# Side-chain swaps in a nanobody against a HEPN domain protein

The target, a HEPN domain-containing protein from Bacteroidota: MKERAYAFFNEAIKKVNEANEELCRPEEDVVTYSVCKNAQFAIENYLKGFLLNNGKDPSNFNTIDSLYKECKAINAKFKDIDLSDFSCKSHQIDSRYCNEVTKVSNCFDIADNLDTFFRREKIIS

The starting nanobody: QLQLVESGGGLVQAGGSMRLSCAASRNIFVWEVGWHRQAPGKQRELVAKIRLKRTDYADSVKGRFTISRDNTKNTVYLQMNSLKVEDTAVYYCAADNSRRKDEYWGQGTQVTVSS

Computed backbone of the complex, before any changes:
């Protein structure tokens, strides 16, 4: 169980790192779709890993919003993570949201906040 | 290969205001950029930092200093209001990206607050 949860966490860490590297490129070179996709995938995998680590089957939750609500029900400290913005968490990659550096940076910010939170809470190292 | 150049320092009277600038040689979207200061005979200390939308301040400057950035100019600012003699120091800009284990520093700019 713990090792299955870490598979989700490791995938999330990989994706947040890939989004970070993309955002380190000159602004005109940033593939914003890639940042958006990787950040959303990272958020999803962080939340799924957390659910599994707490004995919940993540396959019962099909959206980032549903994953987040269940994670918050388990640990109220999740209220301190700003995941209220649906455009970033919707799995909708074909939105106008994913075409601007500033907008996809907001999506990355959510993933980065989750990573920081999980490290602070010693959920990941 | 990130170069940081500080500017805007100088002499100011206590109670006055000053704005420091840190110009980066390239975009700093995901970099944590901070201002540090070192007074004579003291250890260097963090003053303020900004990453994406998040800011953090030393207790000694809260309410008086504001960090901000302009991504179109790759520049981070430190607005210093209600300056005190104790704020006299060399101010350094630093950029950190822990995911890449990169850290870069500017050469510093002197701020002197006279009574």
């Amino acid at each position: 169980m713990k090792e299955r949860a870490y598979a989700f966490f490791n995938e999330a860490i990989k994706k947040v790192n890939e989004a970070n590297e993309e955002l380190c490129r000159p602004e005109e070179d940033v593939v914003t779709y890639s940042v958006c996709k990787n950040a959303q995938f990272a958020i999803e995998n962080y939340l799924k890993g957390f659910l599994l680590n707490n004995g919940k089957d993540p396959s019962n939750f099909n959206t980032i919003d549903s994953l987040y609500k269940e994670c918050k029900a388990i640990n109220a400290k999740f209220k301190d993570i700003d995941l209220s913005d649906f455009s970033c968490k919707s799995h909708q990659i074909d939105s106008r949201y994913c075409n601007e550096v500033t907008k996809v940076s907001n999506c990355f910010d959510i993933a980065d906040n989750l990573d920081t939170f999980f490290r602070r809470e010693k959920i990941i190292s | 290969q990130l170069q940081l150049v500080e500017s805007g320092g100088g002499l100011v009277q206590a109670g006055g205001s000053m704005r420091l600038s840190c110009a980066a040689s390239r975009n700093i979207f995901v970099w944590e950029v901070g201002w540090h200061r070192q007074a004579p005979g003291k250890q260097r200390e963090l003053v303020a930092k900004i990453r994406l939308k998040r800011t953090d301040y030393a207790d000694s400057v809260k309410g008086r200093f504001t960090i901000s950035r302009d991504n179109t100019k790759n520049t981070v600012y430190l607005q210093m209001n209600s300056l005190k003699v104790e704020d006299t120091a060399v101010y350094y800009c630093a950029a950190d990206n822990s995911r890449r284990k990169d850290e870069y520093w500017g050469q510093g700019t002197q701020v002197t607050v006279s009574s």

The site is mostly helical. One target stretch runs from Val16 through Cys24 into a loop, and another runs from Val101 to Asp115, placing Phe108 beside the acidic Asp109 and Asp112. All three binding loops of the nanobody (CDR1, CDR2 and CDR3) reach this surface. Residues are numbered sequentially along each chain, not by an antibody scheme.

All structures and binding outcomes described here are predicted by computer, not measured. Each round alters the template, meaning the best design so far, and is compared with it.

## Round 1

Binder Val30, which rests against target Leu23 and Phe108 from CDR1, changes to Leu. The swap is computed to be unfavorable. The model cannot place the variant reliably, perhaps because the longer side chain crowds a snug space.

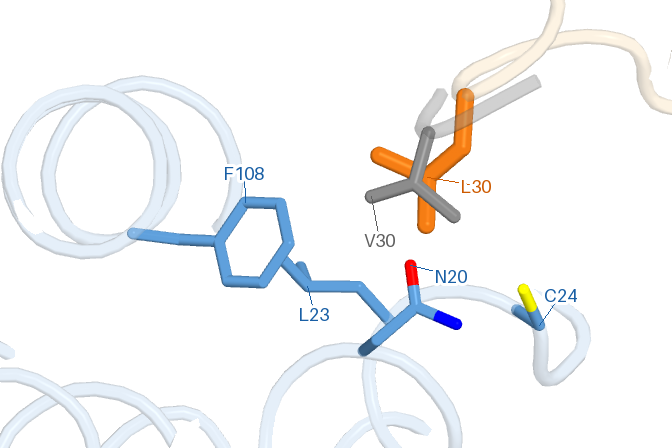
Val30 to Leu, with the old side chain gray, the new one orange, and target residues, including Leu23 and Phe108, blue. Dashes in these pictures mark polar contacts in a single prediction; a bond that most other predictions lack is treated as absent in the text.

## Round 2

In CDR3, Arg99 changes to His. The arginine touches target Val16 and Asn20, hydrogen bonds to Asn17, and forms salt bridges with Asp112 and Asp115. Predicted affinity is about the same, so the template stays. Histidine keeps the Val16, Asn17 and Asn20 contacts and hydrogen bonds to Asp112, while binder Lys53 pairs with target Asp85. These may offset the lost salt bridges.

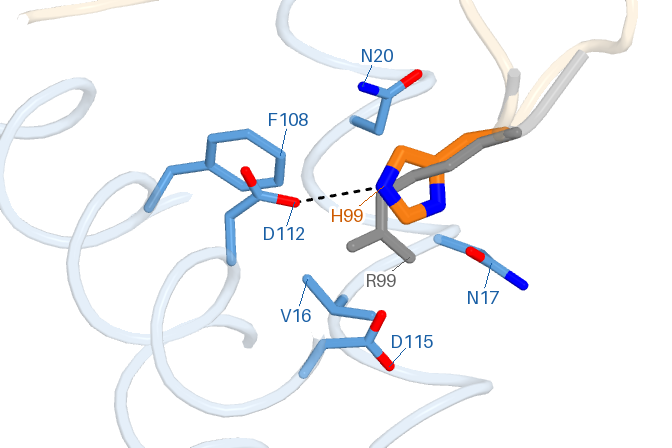
Arg99 to His among target Val16, Asn17, Asn20, Asp112 and Asp115.

## Round 3

Arg100 to Pro replaces a CDR3 side chain that lies along target Glu21 and Cys24 and pairs with the glutamate's charge. The calculation favors neither version, and Arg100 stays. Proline makes no lasting contact, but binder Arg26, Lys53 and Arg99 gain polar interactions that may compensate.

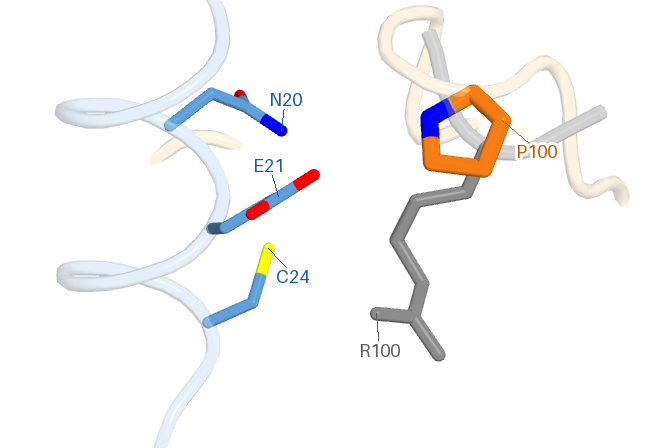
Arg100 to Pro beside target Glu21 and Cys24.

## Round 4

Val30 to Leu is combined with Lys53 to Ser in CDR2. The valine touches target Leu23 and Phe108, and the lysine hydrogen bonds to target Asn106. By the model, this variant is less likely to bind. No dependable arrangement emerges. Leu30 was unfavorable alone, so the serine's effect is unclear.

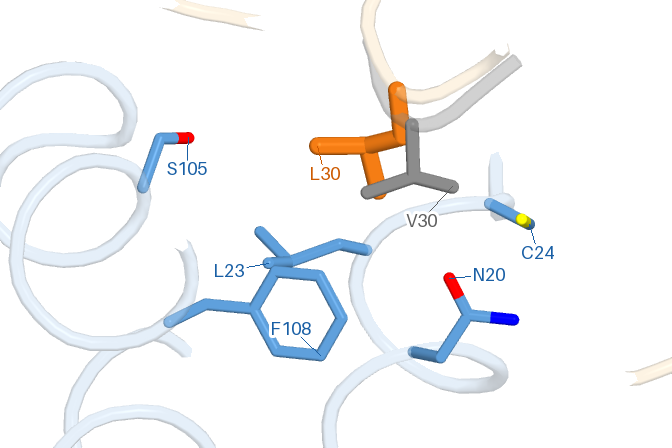
Val30 to Leu near target Leu23, Ser105 and Phe108.

## Round 5

Binder Lys53, the hydrogen bond partner of target Asn106, changes to Arg. Expected affinity is essentially unchanged, and the template keeps lysine. Arginine trades that bond for salt bridges with target Asp85 and Asp109. Exposed charge pairs often yield little, because water competes for both partners, and that may apply here.

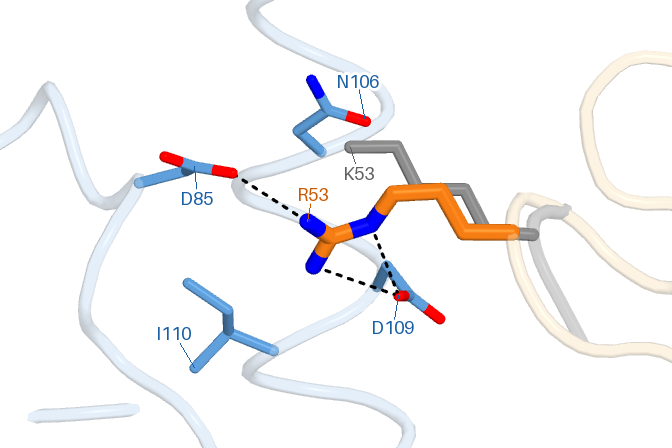
Lys53 to Arg with target Asp85, Asn106 and Asp109.

## Round 6

Val30 to Thr again alters the binder's contact with target Leu23 and Phe108. The calculation disfavors the swap and leaves the binding geometry uncertain. Threonine has nearly the shape of valine, so the likely cost is a polar hydroxyl in hydrophobic surroundings.

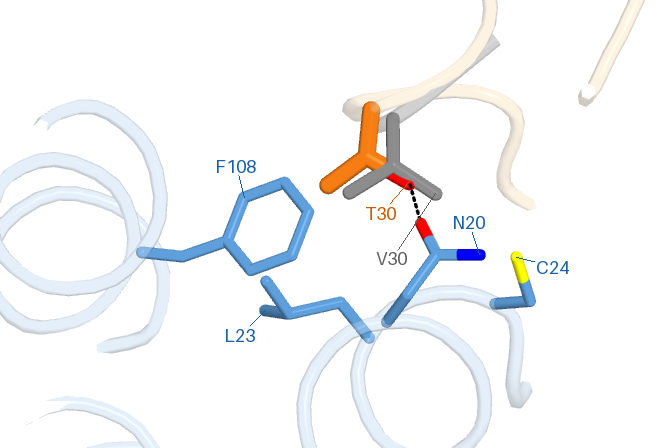
Val30 to Thr facing target Leu23 and Phe108.

## Round 7

Binder Arg100, which meets target Glu21 and Cys24, changes to Trp. This is expected to reduce affinity. The model settles on no clear complex. Since proline was tolerated without the salt bridge, the bulky indole is a likelier cause than the lost charge.

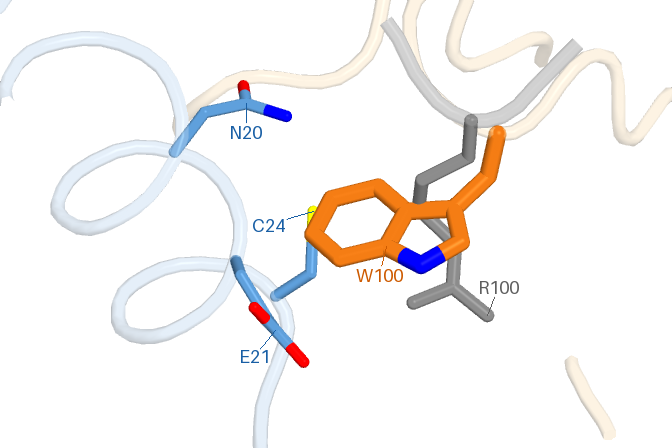
Arg100 to Trp near target Asn20, Glu21 and Cys24.

## Round 8

Arg100 to Leu removes the binder's charge from beside target Glu21 and Cys24. The swap is computed to be neutral and is not carried forward. Leucine retains only the Cys24 contact, again suggesting that the salt bridge is dispensable.

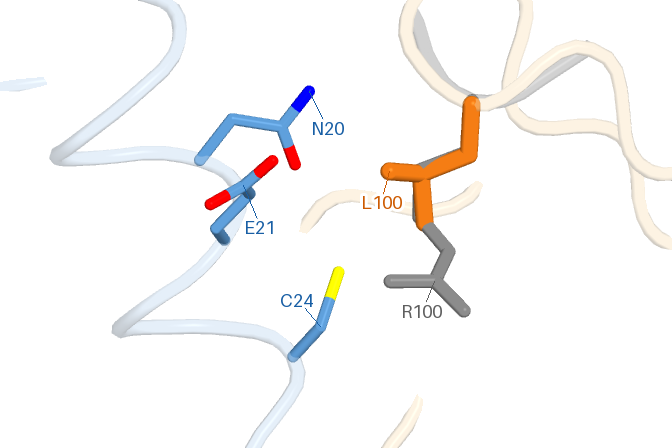
Arg100 to Leu alongside target Glu21 and Cys24.

## Round 9

In CDR1, Asn27, which hydrogen bonds to the backbone of target Arg25, changes to Trp. The modelled interface holds level, and the template stays. Tryptophan reaches target Leu23, Glu27 and Val101, and binder Lys53 pairs with target Asp85. However, the backbone bond disappears and binder Phe29 leaves target Val101, so gains and losses may cancel.

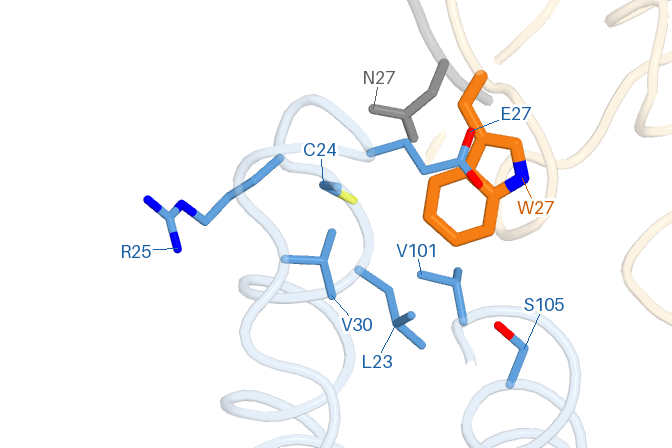
Asn27 to Trp with target Leu23, Arg25, Glu27 and Val101.

## Round 10

Arg51 to Tyr replaces a CDR2 residue that forms a salt bridge with target Asp112. The swap is expected to enhance affinity and enters the template. Tyrosine both hydrogen bonds to Asp112 and lies against it. Binder Arg54 and Arg99 already pair with that aspartate, so a neutral partner may ease the crowding of positive charges.

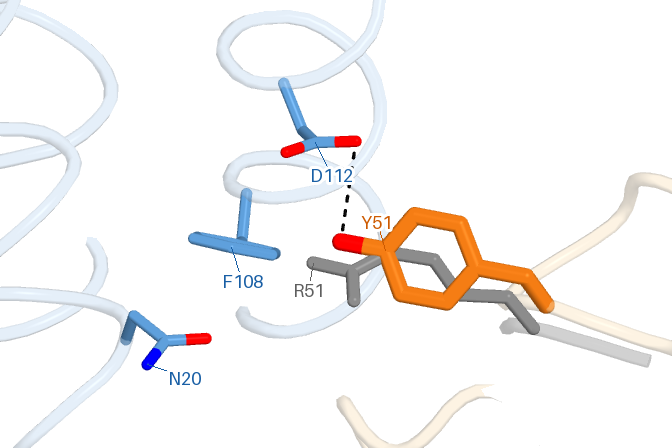
Arg51 to Tyr beside target Phe108 and Asp112.

## Round 11

Binder Val30, set against target Leu23 and Phe108, changes to Ile. The modelled interface deteriorates, so valine remains. Isoleucine touches both residues plus target Asn20 and Cys24, but binder Leu52 loses contact with Phe108. The extra carbon may disturb neighboring packing, in keeping with the leucine result.

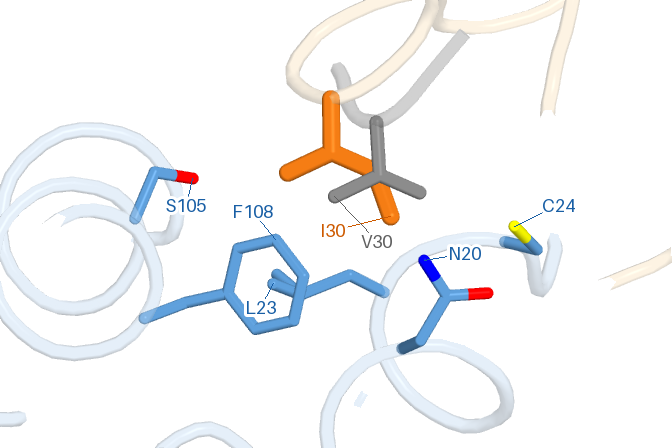
Val30 to Ile among target Asn20, Leu23, Cys24 and Phe108.

## Round 12

In CDR2, Leu52, which leans on target Phe108 and Asp109, changes to Phe. The calculation favors this variant, which becomes the template. The ring keeps both contacts and adds target Ser105, while binder Trp31 meets target Cys24. Broader packing apparently outweighs the loss of the salt bridge between binder Arg54 and target Asp112.

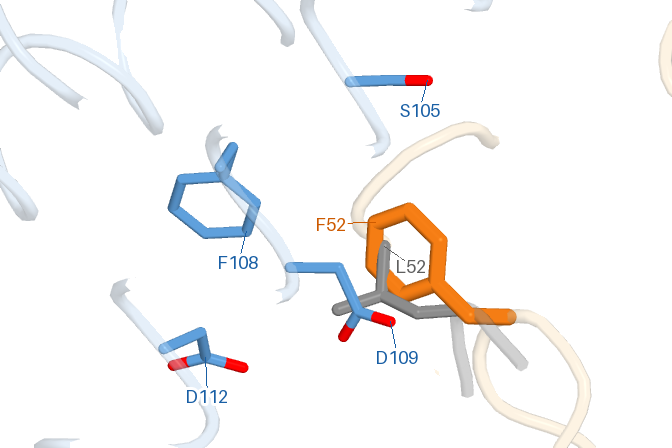
Leu52 to Phe with target Ser105, Phe108 and Asp109.

## Round 13

Phe52 to Trp and Arg99 to Tyr are made together. The phenylalanine covers target Ser105, Phe108 and Asp109, and the arginine spans target Val16, Asn17, Asn20, Asp112 and Asp115. The pair is computed to be strongly unfavorable. With no trustworthy complex to inspect, the cause is open, though either enlarged side chain could be a poor fit.

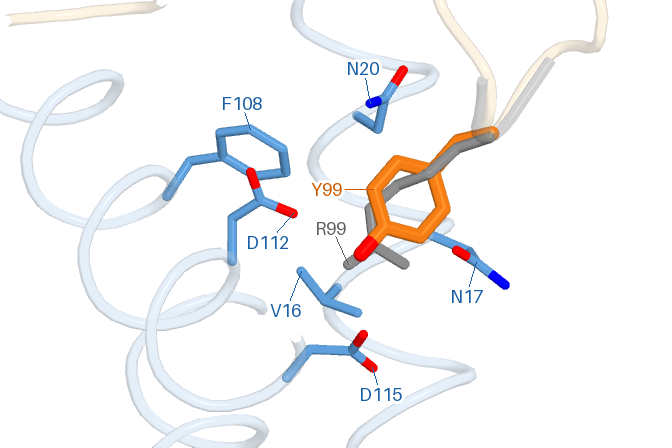
Arg99 to Tyr, with the variant laid onto the earlier design's pose, near target Asn17, Asp112 and Asp115.

## Round 14

In CDR3, Asn97, which hydrogen bonds to target Asn20, changes to Thr. By the model, the variant is far less likely to bind. Its position on the target becomes uncertain. Threonine can form hydrogen bonds, but its shorter, branched side chain may miss the partner or distort the loop.

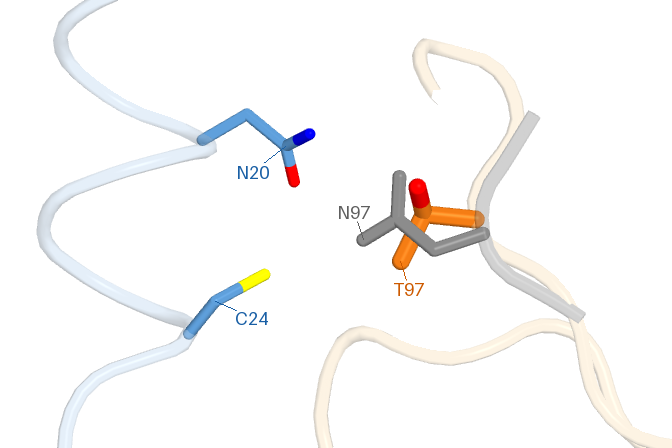
Asn97 to Thr near target Asn20 and Cys24.

## Round 15

Asn27 to Tyr accompanies Asp102 to Glu in CDR3. The asparagine bonds to the backbone of target Arg25, while the aspartate has no persistent target contact. The modelled interface improves, and both swaps join the template.

Tyrosine lies against target Glu27, Val30 and Val101. Binder Arg26 gains contact with target Arg25, and binder Phe29 exchanges target Glu27 for Thr102 and Ser105. Binder Glu102 still has no steady partner on the target. The contacts point toward the tyrosine, but neither swap is tested alone.

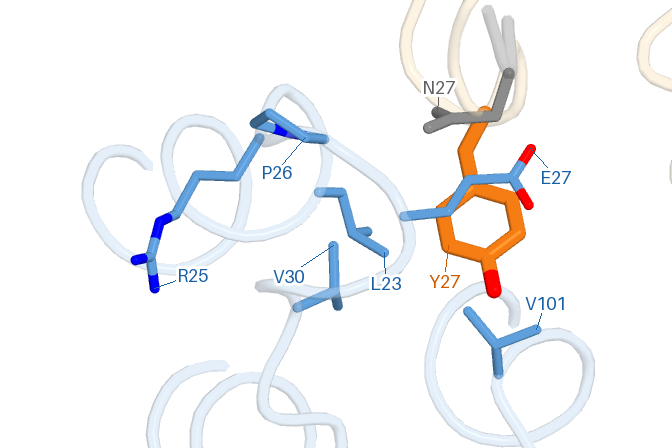
Asn27 to Tyr with target Arg25, Glu27, Val30 and Val101.

## Round 16

Binder Tyr27, resting on target Glu27, Val30 and Val101, changes to Arg. This is expected to reduce affinity sharply. Arginine keeps Glu27 and bonds to the backbone of target Leu23 and Arg25, but leaves both valines. Binder Arg26 and Phe29 also lose contacts. The new hydrogen bonds seem unable to replace that packing.

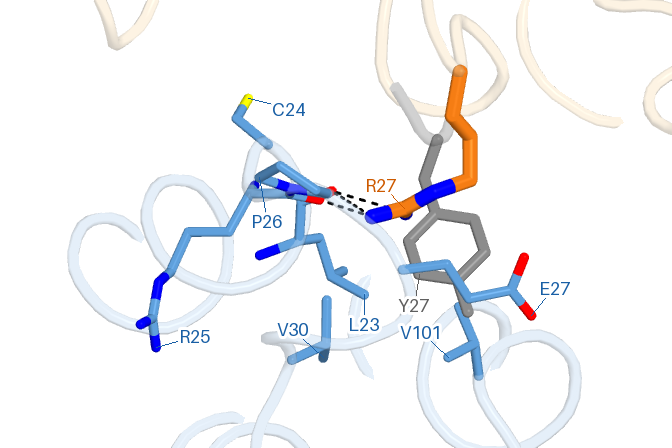
Tyr27 to Arg among target Leu23, Arg25, Glu27, Val30 and Val101.

## Round 17

Phe29 to Val in CDR1 is paired with Arg99 to His. The phenylalanine touches target Val101, Thr102 and Ser105, and the arginine links target Val16, Asn17 and Asn20 with Asp112 and Asp115. The calculation disfavors the combination.

Valine reaches only target Leu23, while histidine keeps all its predecessor's partners except Asp115. Binder Arg26 loses packing, and framework Asn74 loses a hydrogen bond to target Glu27. His99 was neutral on an earlier template, so loss of the Phe29 ring is the likelier cause, though unproven.

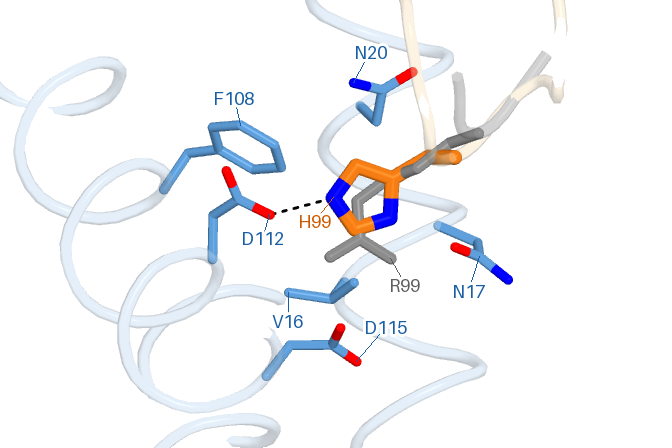
Arg99 to His near target Val16, Asn17, Asn20 and Asp112.

## Round 18

Binder Arg100, adjoining target Glu21 and Cys24, changes to Lys. The model finds binding about equally likely, and the template stands. Lysine preserves the Glu21 salt bridge and the Cys24 contact, so it probably does much the same job.

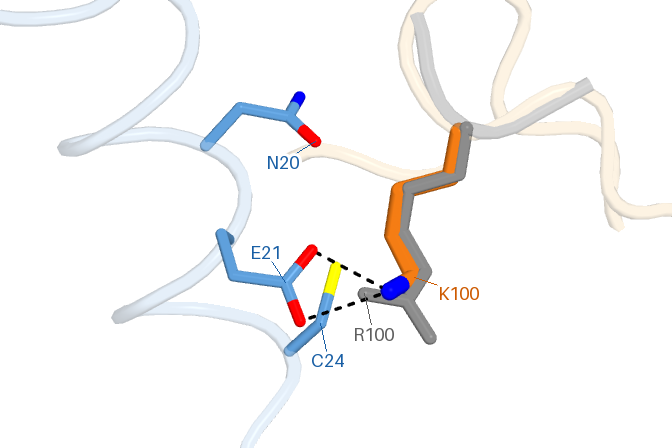
Arg100 to Lys beside target Glu21 and Cys24.

## Round 19

Asn97 to Val replaces the binder amide that hydrogen bonds to target Asn20. The swap is computed to be highly unfavorable, and no reliable placement results. Valine's side chain cannot make that bond, and it branches like threonine, so lost bonding or an altered loop shape could explain both results.

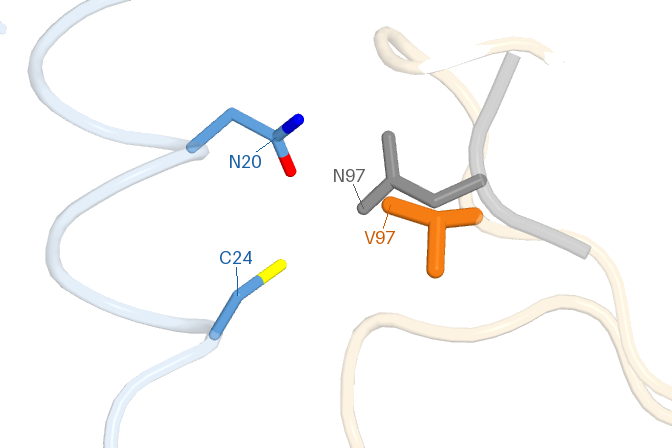
Asn97 to Val with target Asn20 and Cys24.

## The resulting design

The best design comes from round 15 and carries Asn27 to Tyr, Arg51 to Tyr, Leu52 to Phe and Asp102 to Glu. By the model, it is far more likely to bind than the start, and its interface is predicted with confidence.

Its sequence: QLQLVESGGGLVQAGGSMRLSCAASRYIFVWEVGWHRQAPGKQRELVAKIYFKRTDYADSVKGRFTISRDNTKNTVYLQMNSLKVEDTAVYYCAADNSRRKEEYWGQGTQVTVSS

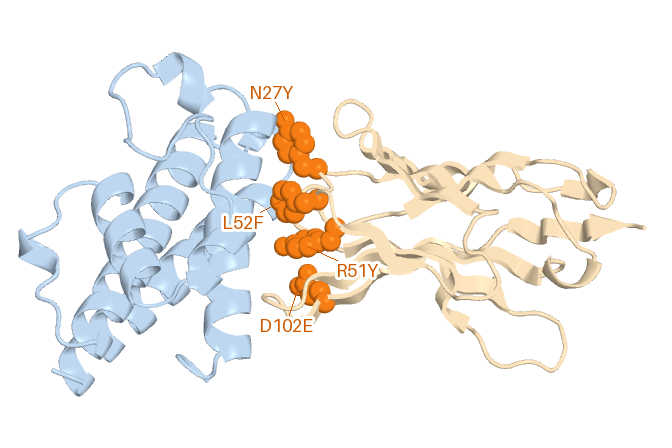
The final complex, with the target pale blue, the binder pale orange, and side chains that differ from the start as orange spheres.

## What this target wants

The predictions favor keeping binder Val30, small and hydrophobic against target Leu23 and Phe108, and binder Asn97, whose amide meets target Asn20. They disfavor Leu, Ile and Thr at the first position, and strongly disfavor Thr and Val at the second.

Around these, the favored binder presents aromatic rings: Tyr51 at target Asp112, Phe52 across target Ser105 to Asp109, and, on less direct evidence, Tyr27 and Phe29 around target Val101. Size alone is not enough, since Trp brings no computed gain at binder position 27, and Trp52 with Tyr99 is strongly disfavored.

Although the site is acidic, salt bridges are a poor guide to predicted affinity. Binder position 53 accepts Lys or Arg, position 99 accepts Arg or, in the starting design, His, and position 100 tolerates Lys, Leu or Pro but not Trp. At binder positions 27 and 51, the predictions favor a well-seated tyrosine over a positively charged arginine.